# Mutational analysis of a nanobody designed against ZapA

The target was the cell division protein ZapA from Nitrososphaerota.

Target sequence: MVTQSITVNGRNYTIILSEQTTMLVTRLRRLYNASYGDVESFDEISGAISSTINELRKHSINPEPREDDLDGVIQALLKLFEKKDANKS

Starting nanobody, numbered sequentially along the chain: QVQLQESGGGLVQPGGSLRLSCAASGSKSRILLTGWYRQTPGNQRELVATILGRFGAKYADSLKGRFTISRENAENTVYLQMNSLKPEDTAIYYCKYALYDSSGRAVSYWGQGTQVTVSS

The two are predicted to dock like this:
Amino acid sequence: MVTQSITVNGRNYTIILSEQTTMLVTRLRRLYNASYGDVESFDEISGAISSTINELRKHSINPEPREDDLDGVIQALLKLFEKKDANKS
Amino acid sequence: QVQLQESGGGLVQPGGSLRLSCAASGSKSRILLTGWYRQTPGNQRELVATILGRFGAKYADSLKGRFTISRENAENTVYLQMNSLKPEDTAIYYCKYALYDSSGRAVSYWGQGTQVTVSS
Repeated sequence: MVTQSITVNGRNYTIILSEQTTMLVTRLRRLYNASYGDVESFDEISGAISSTINELRKHSINPEPREDDLDGVIQALLKLFEKKDANKS
Repeated sequence: QVQLQESGGGLVQPGGSLRLSCAASGSKSRILLTGWYRQTPGNQRELVATILGRFGAKYADSLKGRFTISRENAENTVYLQMNSLKPEDTAIYYCKYALYDSSGRAVSYWGQGTQVTVSS
């Protein structure tokens, strides 16, 4: 099991670098890059982002992130997989 | 439960600048996506800018280069810096936040709006 440690607000989290985690992070990135040209798209895409984060929270991050750390953990995930994508595409 | 308060609007001369703020009460760790929209009478709200977390800003094409969205890491506040303002930028500006819900759904909120008027 391949893992990566991150630190958010002085707390350590372990990221599980599985195929599932990669798929979920890729989905998050695509959802952010979608068009938000109208209000309905914002709400629809925000819902999909939230659902994807819930899966990451339950399956890819140990321990389960505190609520006040969640934004920082997600930012770290996006950066972590941004570099991995660039190396292997 | 979440309240959004815009500030920083007002009257400004063409070519001037304004900085809008949007503050949210509640946990900053719950904010997924933030956007600024604007509305003129008789029209739908239109996108100005969005930001995911603390980075990843996107802008409406017509406004790129004049407006900048940003978020303070230490505060639950999102800003819109508006430069080189034109009369056509006159509108009510609304912030919108989408927050993570522990059920895996997003809940979003609109601010009450702040008027920006660009006139000589």

All structures and effects were computed, not measured, with each outcome drawn from a comparison of predicted interfaces.

1. Mutating Gly56 to Asp in CDR2 and Gly104 to Ala in CDR3 was predicted to be neutral for binding. Asp56 kept the backbone hydrogen bond to target Tyr32 and added packing against it. Ala104 still bonded to target Ser50, but its bond to target Ser51 and that from binder Arg105 to target Ser50 disappeared. These changes may have offset each other, and the starting design remained the parent sequence.

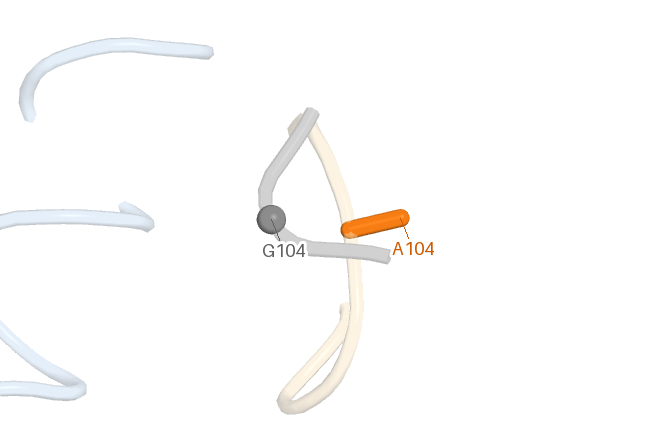
Gly104 to Ala, with the old binder overlaid on the new pose, the old residue gray and the new orange; target residues, blue in the close-ups, are too distant to appear here. Only one of the repeated predictions is pictured each time, with dashes for its possible hydrogen bonds; the description keeps to bonds found in a majority of the models.

2. The predicted binding call for Arg54 to His in CDR2 with Ser108 to Thr in CDR3 was a gain. Thr108 preserved the hydrogen bond to target Asp43 and added packing on target Phe42, plausibly through its extra methyl group. Position 54 stayed peripheral, grazing target Gln75 instead of Asp71 and Gly72. The gain came despite lost contacts, including the salt bridge from binder Arg71 to target Asp71. Both mutations were carried forward.

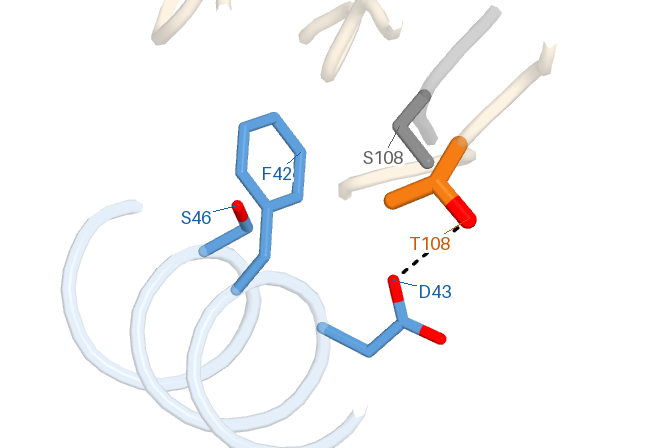
Ser108 to Thr, with target Phe42, Asp43 and Ser46.

3. The variant with Thr50 to Pro in CDR2 and Ala98 to Val in CDR3 looked like a far worse binder than the parent sequence in the prediction. Thr50 had rested on target Tyr36 and Ala98 on target Phe42, but the new complex could not be modelled reliably. Proline may have distorted its strand, or the branched valine may have crowded the interface.

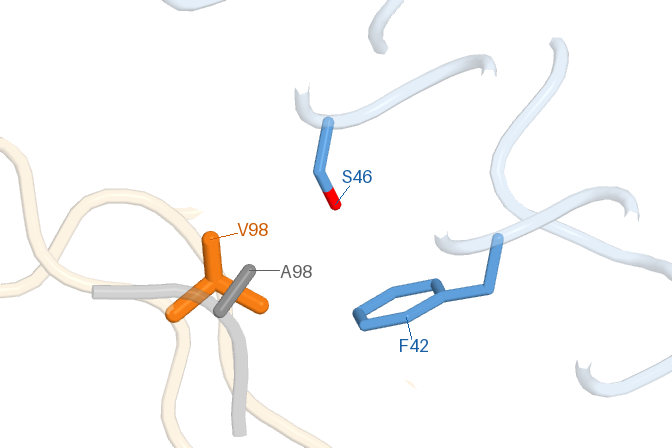
Ala98 to Val, with target Phe42 and Ser46.

4. Carrying Phe55 to Tyr in CDR2 and Thr108 to Ser, the binder was expected to bind much like the parent sequence. Tyr55 kept the packing on target Tyr32 and Leu78 but not on Ile74 and Gln75. Ser108 still bonded to target Asp43 while losing Phe42. The methyl of Thr108 therefore seemed dispensable, at least alongside Tyr55. Neither mutation was retained.

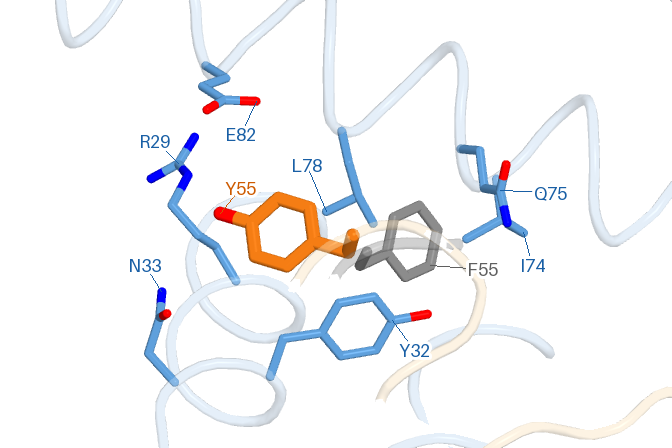
Phe55 to Tyr, with target residues including Tyr32, Ile74, Gln75 and Leu78.

5. Mutating Leu32 to Asp in CDR1 and Gly104 to Thr was predicted to be unfavorable for binding. Leu32 had lain against target Ile49 and Ser50, whereas Asp32 found no stable partner. The backbone bond at position 104 moved from target Asn54 to Ser50, and binder Tyr100 lost its bonds to target Asn54 and Arg57. A charge beside a nonpolar patch or a disturbed CDR3 could each have been responsible.

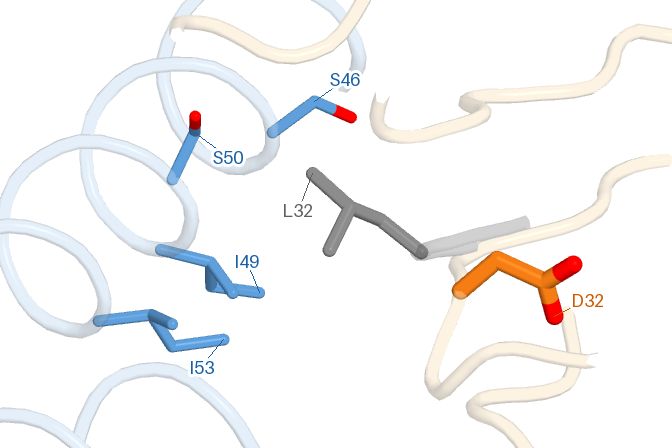
Leu32 to Asp, with target Ser46, Ile49, Ser50 and Ile53.

6. For Leu32 to Asn with Tyr100 to Phe in CDR3, the computed binding call was no change. Asn32 gave up the packing on target Ile49 and Ser50. Phe100, lacking a hydroxyl, no longer bonded to target Asn54 and Arg57, and its ring lay along target Ser46, Ile49, Ser50 and Ile53. Neither the leucine nor the hydroxyl appeared essential, although a new bond from binder His54 to target Asp71 may have compensated. The parent sequence was kept.

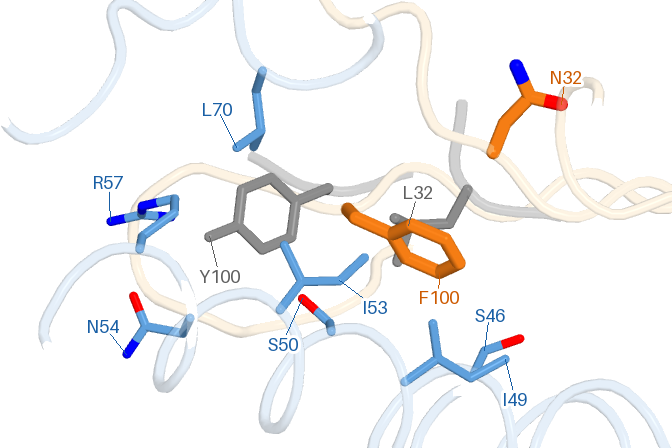
Tyr100 to Phe and Leu32 to Asn, with target residues including Ile49, Ser50, Ile53, Asn54 and Arg57.

7. As modelled, the variant with Arg105 to Gly in CDR3 and Thr108 to Asp looked like a worse binder than the parent sequence. Arg105 had only brushed target Ser50, to which Gly105 made a backbone hydrogen bond. Asp108 replaced the packing on target Phe42 and the bond to target Asp43 with a negative charge close to that same aspartate. Repulsion was the likeliest cause, though it was not tested alone.

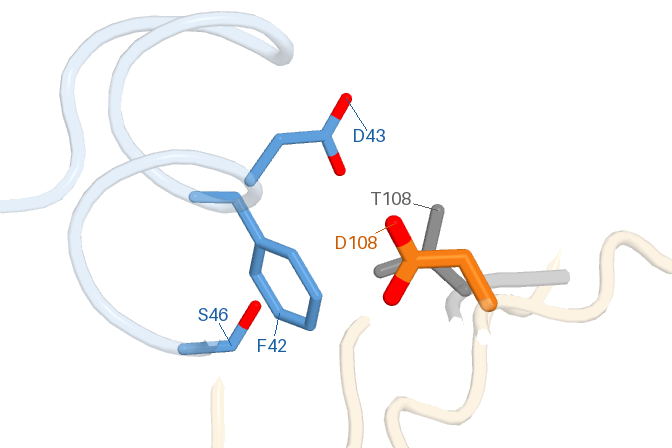
Thr108 to Asp, with target Phe42, Asp43 and Ser46.

8. With Arg30 to Tyr and Thr34 to Ile, both in CDR1, the binder was predicted to be stronger than the parent sequence. Arg30 had bonded to the backbone of target Glu67, whereas Tyr30 packed against target Ile53, Leu70 and Asp71. Position 34 remained at the fringe of target Phe42, and binder Leu32 lost its packing. Covering two aliphatic side chains with an aromatic ring plausibly explained the gain. Both mutations entered the parent sequence.

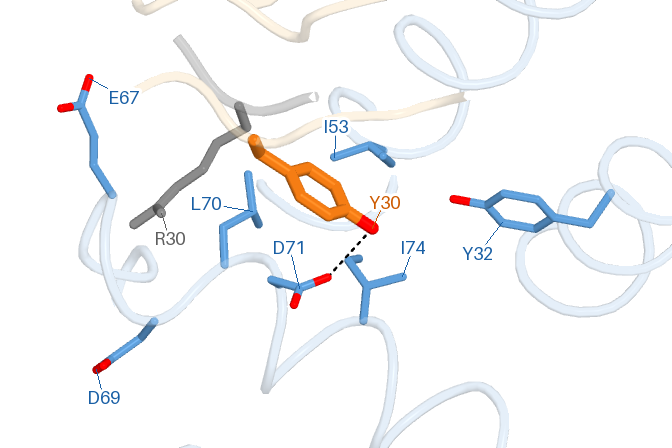
Arg30 to Tyr, with target residues including Ile53, Glu67, Leu70 and Asp71.

9. Mutating Leu52 to Ile in CDR2 and Tyr97 to Phe in CDR3 was computed to be neutral for binding. Isoleucine packed on target Tyr32 and Tyr36 as leucine had, suggesting that either aliphatic shape suited these rings. Position 97 had only marginal contact with target Phe42 before and after. The parent sequence was unchanged.

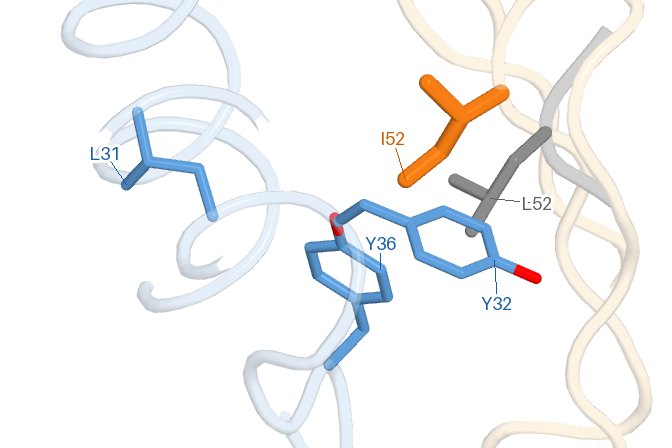
Leu52 to Ile, with target Leu31, Tyr32 and Tyr36.

10. The predicted binding call for Tyr30 to Ser with Tyr100 to Phe was a loss. The short serine only skimmed target Glu67 and Leu70, giving up the packing on target Ile53, Leu70 and Asp71. Phe100 lost the hydrogen bonds to target Asn54 and Arg57 but otherwise kept its site. Since Phe100 had been tolerated in variant 6, removal of the ring at position 30 was the more probable cause.

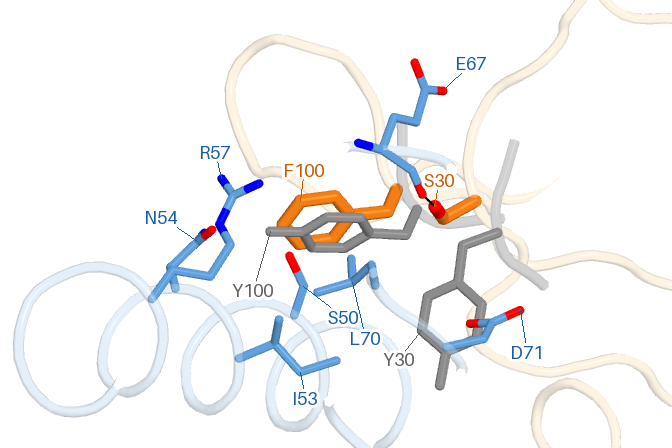
Tyr100 to Phe and Tyr30 to Ser, with target residues including Ile53, Asn54, Arg57, Leu70 and Asp71.

11. The variant with Gly35 to Met at the end of CDR1 and Lys96 to Phe in CDR3 looked, by prediction, like a worse binder than the parent sequence. Lys96 had packed on target Phe42 and formed a salt bridge with target Asp43, while Gly35 just reached that ring. Neither replacement held a consistent contact. The loss may have reflected the missing charge pair, the added bulk, or both.

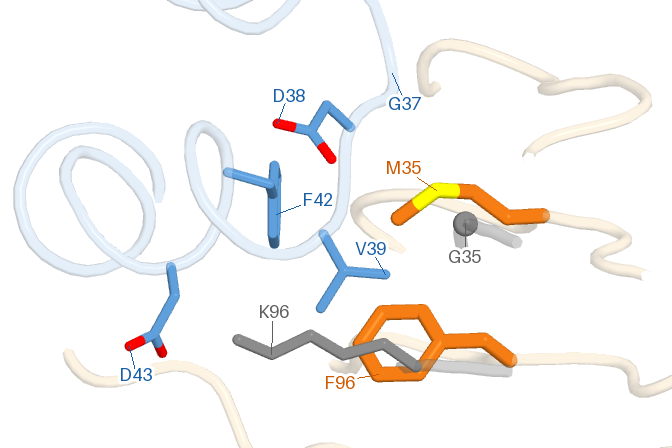
Lys96 to Phe and Gly35 to Met, with target residues including Val39, Phe42 and Asp43.

12. Carrying Leu32 to Tyr and Ala98 to Arg, the binder was expected to be far weaker than the parent sequence. Leu32 had been in loose contact around target Ile49, and Ala98 had sat against target Phe42. No dependable binding pose emerged for the larger residues. As in variant 3, enlarging Ala98 coincided with a severe loss, which suggested limited room there, although both variants included a second mutation.

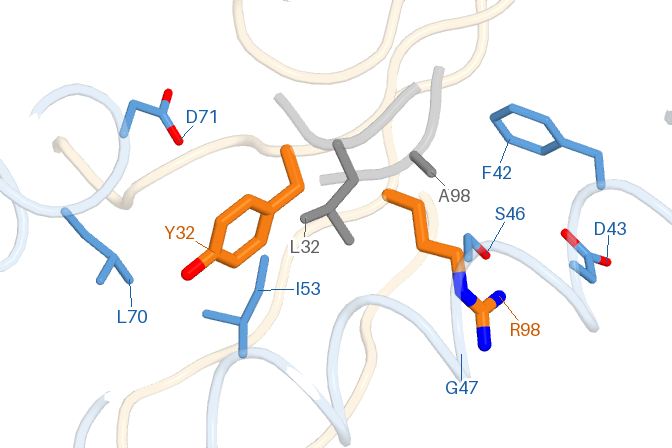
Leu32 to Tyr and Ala98 to Arg, with target residues including Phe42, Asp43, Ser46 and Ile53.

13. Mutating Leu32 to Ile and Thr108 to Val was predicted to be neutral for binding. Ile32 turned loose contacts into packing on target Ser46 and Ile49, while Val108 loosened the contact with target Phe42 and only grazed Asp43. Position 108 thus seemed to accept small uncharged residues with or without a hydroxyl. Neither mutation was adopted.

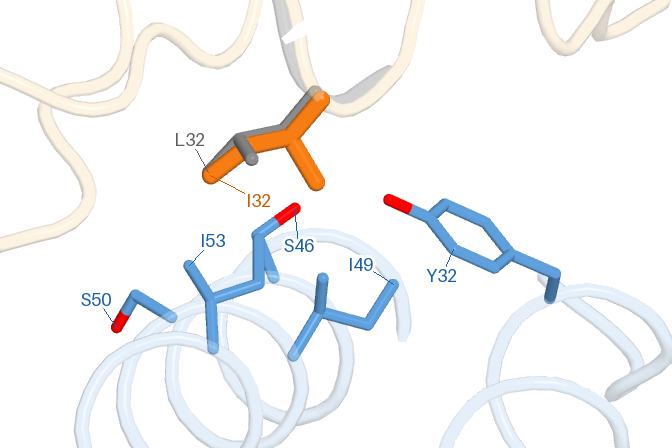
Leu32 to Ile, with target residues including Ser46, Ile49 and Ser50.

14. The computed binding call for Tyr100 to His with Ala106 to Ile in CDR3 was a large loss. Tyr100 had spanned target Ser50, Ile53, Asn54, Arg57 and Leu70, but His100 packed on and bonded to Ser50 alone. Ile106 added target Ser50 to the existing contact with Ser46, while binder Leu52 and Thr108 lost packing. The smaller, more polar ring probably covered this site poorly, and the bulk of Ile106 may have contributed.

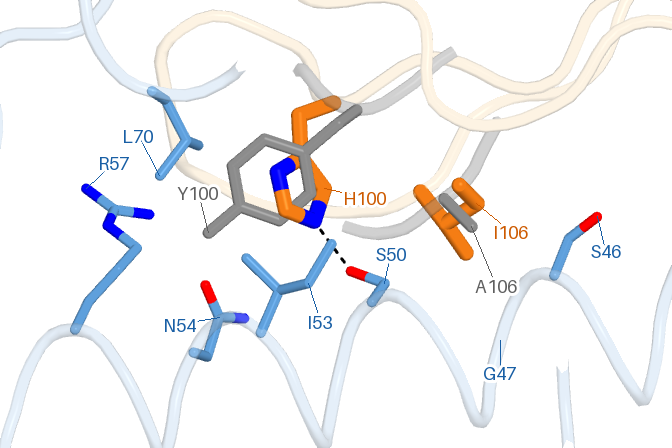
Tyr100 to His and Ala106 to Ile, with target residues including Ser46, Ser50, Ile53, Asn54, Arg57 and Leu70.

15. In the prediction, the variant with Leu33 to Met in CDR1 and Thr50 to Gly looked like a better binder than the parent sequence. Met33 kept the contacts with target Tyr36, Phe42 and Ile49 and reached Ile45 and Ser46 as well, so its flexible chain may have filled this largely nonpolar site more completely. Gly50 gave up most of its contact with target Tyr36 but perhaps allowed a closer approach, as binder Leu47 gained a backbone bond to target Gly37. Binder His54 also bonded to target Asp71. Both mutations were carried forward.

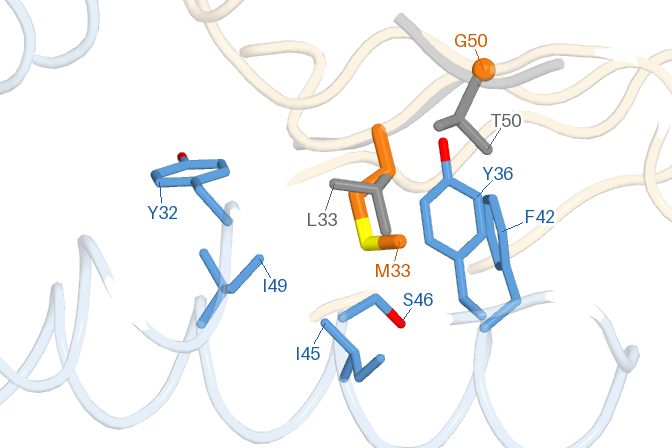
Leu33 to Met and Thr50 to Gly, with target residues including Tyr36, Phe42, Ile45, Ser46 and Ile49.

16. With His54 to Ser and Asp101 to Leu in CDR3, the binder was predicted to be weaker than the parent sequence. Ser54 kept the hydrogen bond to target Asp71 and the packing on Gln75, but no longer packed on Asp71, and binder Tyr30 lost target Ile53. Position 101 had no lasting contact in either form. With other contacts gained elsewhere, these changes explained the result only in part.

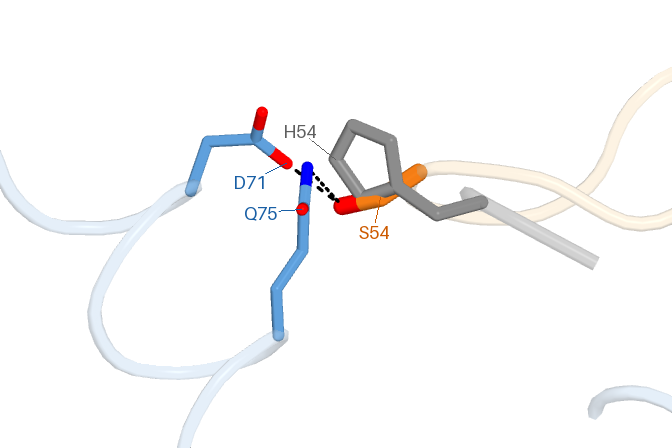
His54 to Ser, with target Asp71 and Gln75.

17. Mutating both Tyr30 and Tyr100 to Trp was predicted to be unfavorable for binding. Trp30 kept the existing packing and added target Ile74 and a hydrogen bond to target Asp71. Trp100 reached target Glu67 but lost the bonds to target Asn54 and Arg57, and binder Gly104 also released target Asn54. Because Phe100 had done without those hydroxyl bonds in variant 6, crowding of two large rings around target Ile53 and Leu70 was a possible, unconfirmed explanation.

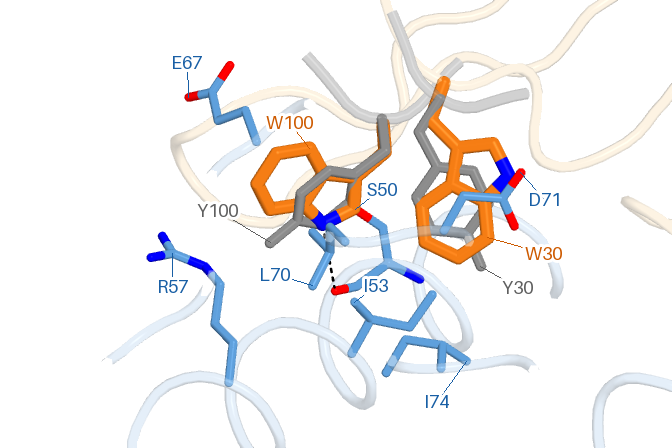
Tyr100 to Trp and Tyr30 to Trp, with target residues including Ile53, Arg57, Leu70, Asp71 and Ile74.

The best design overall was variant 15, which combined Arg30 to Tyr, Leu33 to Met, Thr34 to Ile, Thr50 to Gly, Arg54 to His and Ser108 to Thr. It was predicted to bind far better than the starting nanobody, with moderate confidence in the modelled interface.

Final sequence: QVQLQESGGGLVQPGGSLRLSCAASGSKSYILMIGWYRQTPGNQRELVAGILGHFGAKYADSLKGRFTISRENAENTVYLQMNSLKPEDTAIYYCKYALYDSSGRAVTYWGQGTQVTVSS

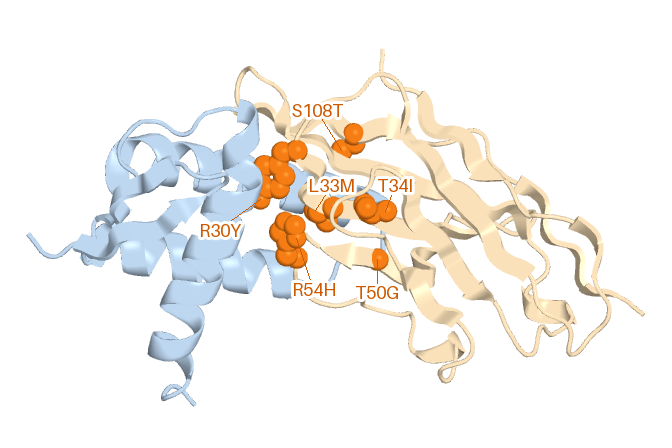
The final complex, with the target pale blue, the binder pale orange and the side chains that differ from the start as orange spheres.

Although mutations were always tested in pairs, the predictions favored a consistent set of features. Target Ile53 and Leu70 were best covered by aromatic rings at binder positions 30 and 100, with tyrosine at both, or possibly phenylalanine at 100. The site around target Tyr36, Phe42 and Ile49 suited a flexible nonpolar Met33, accompanied by Gly50 and a small Ala98. Beside target Asp43, the predictions favored a positive Lys96 and a small uncharged residue at 108. In CDR2, leucine or isoleucine at 52 and an aromatic residue at 55 covered target Tyr32, while His54 both bonded to and packed on target Asp71.

The substitutions to avoid, as judged from the predicted losses, were acidic residues at binder positions 32 and 108, added bulk at 35, 98 or 106, proline at 50, and removal of Lys96. The predictions also disfavored serine at 30 or 54, histidine at 100, and tryptophan at 30 and 100 together.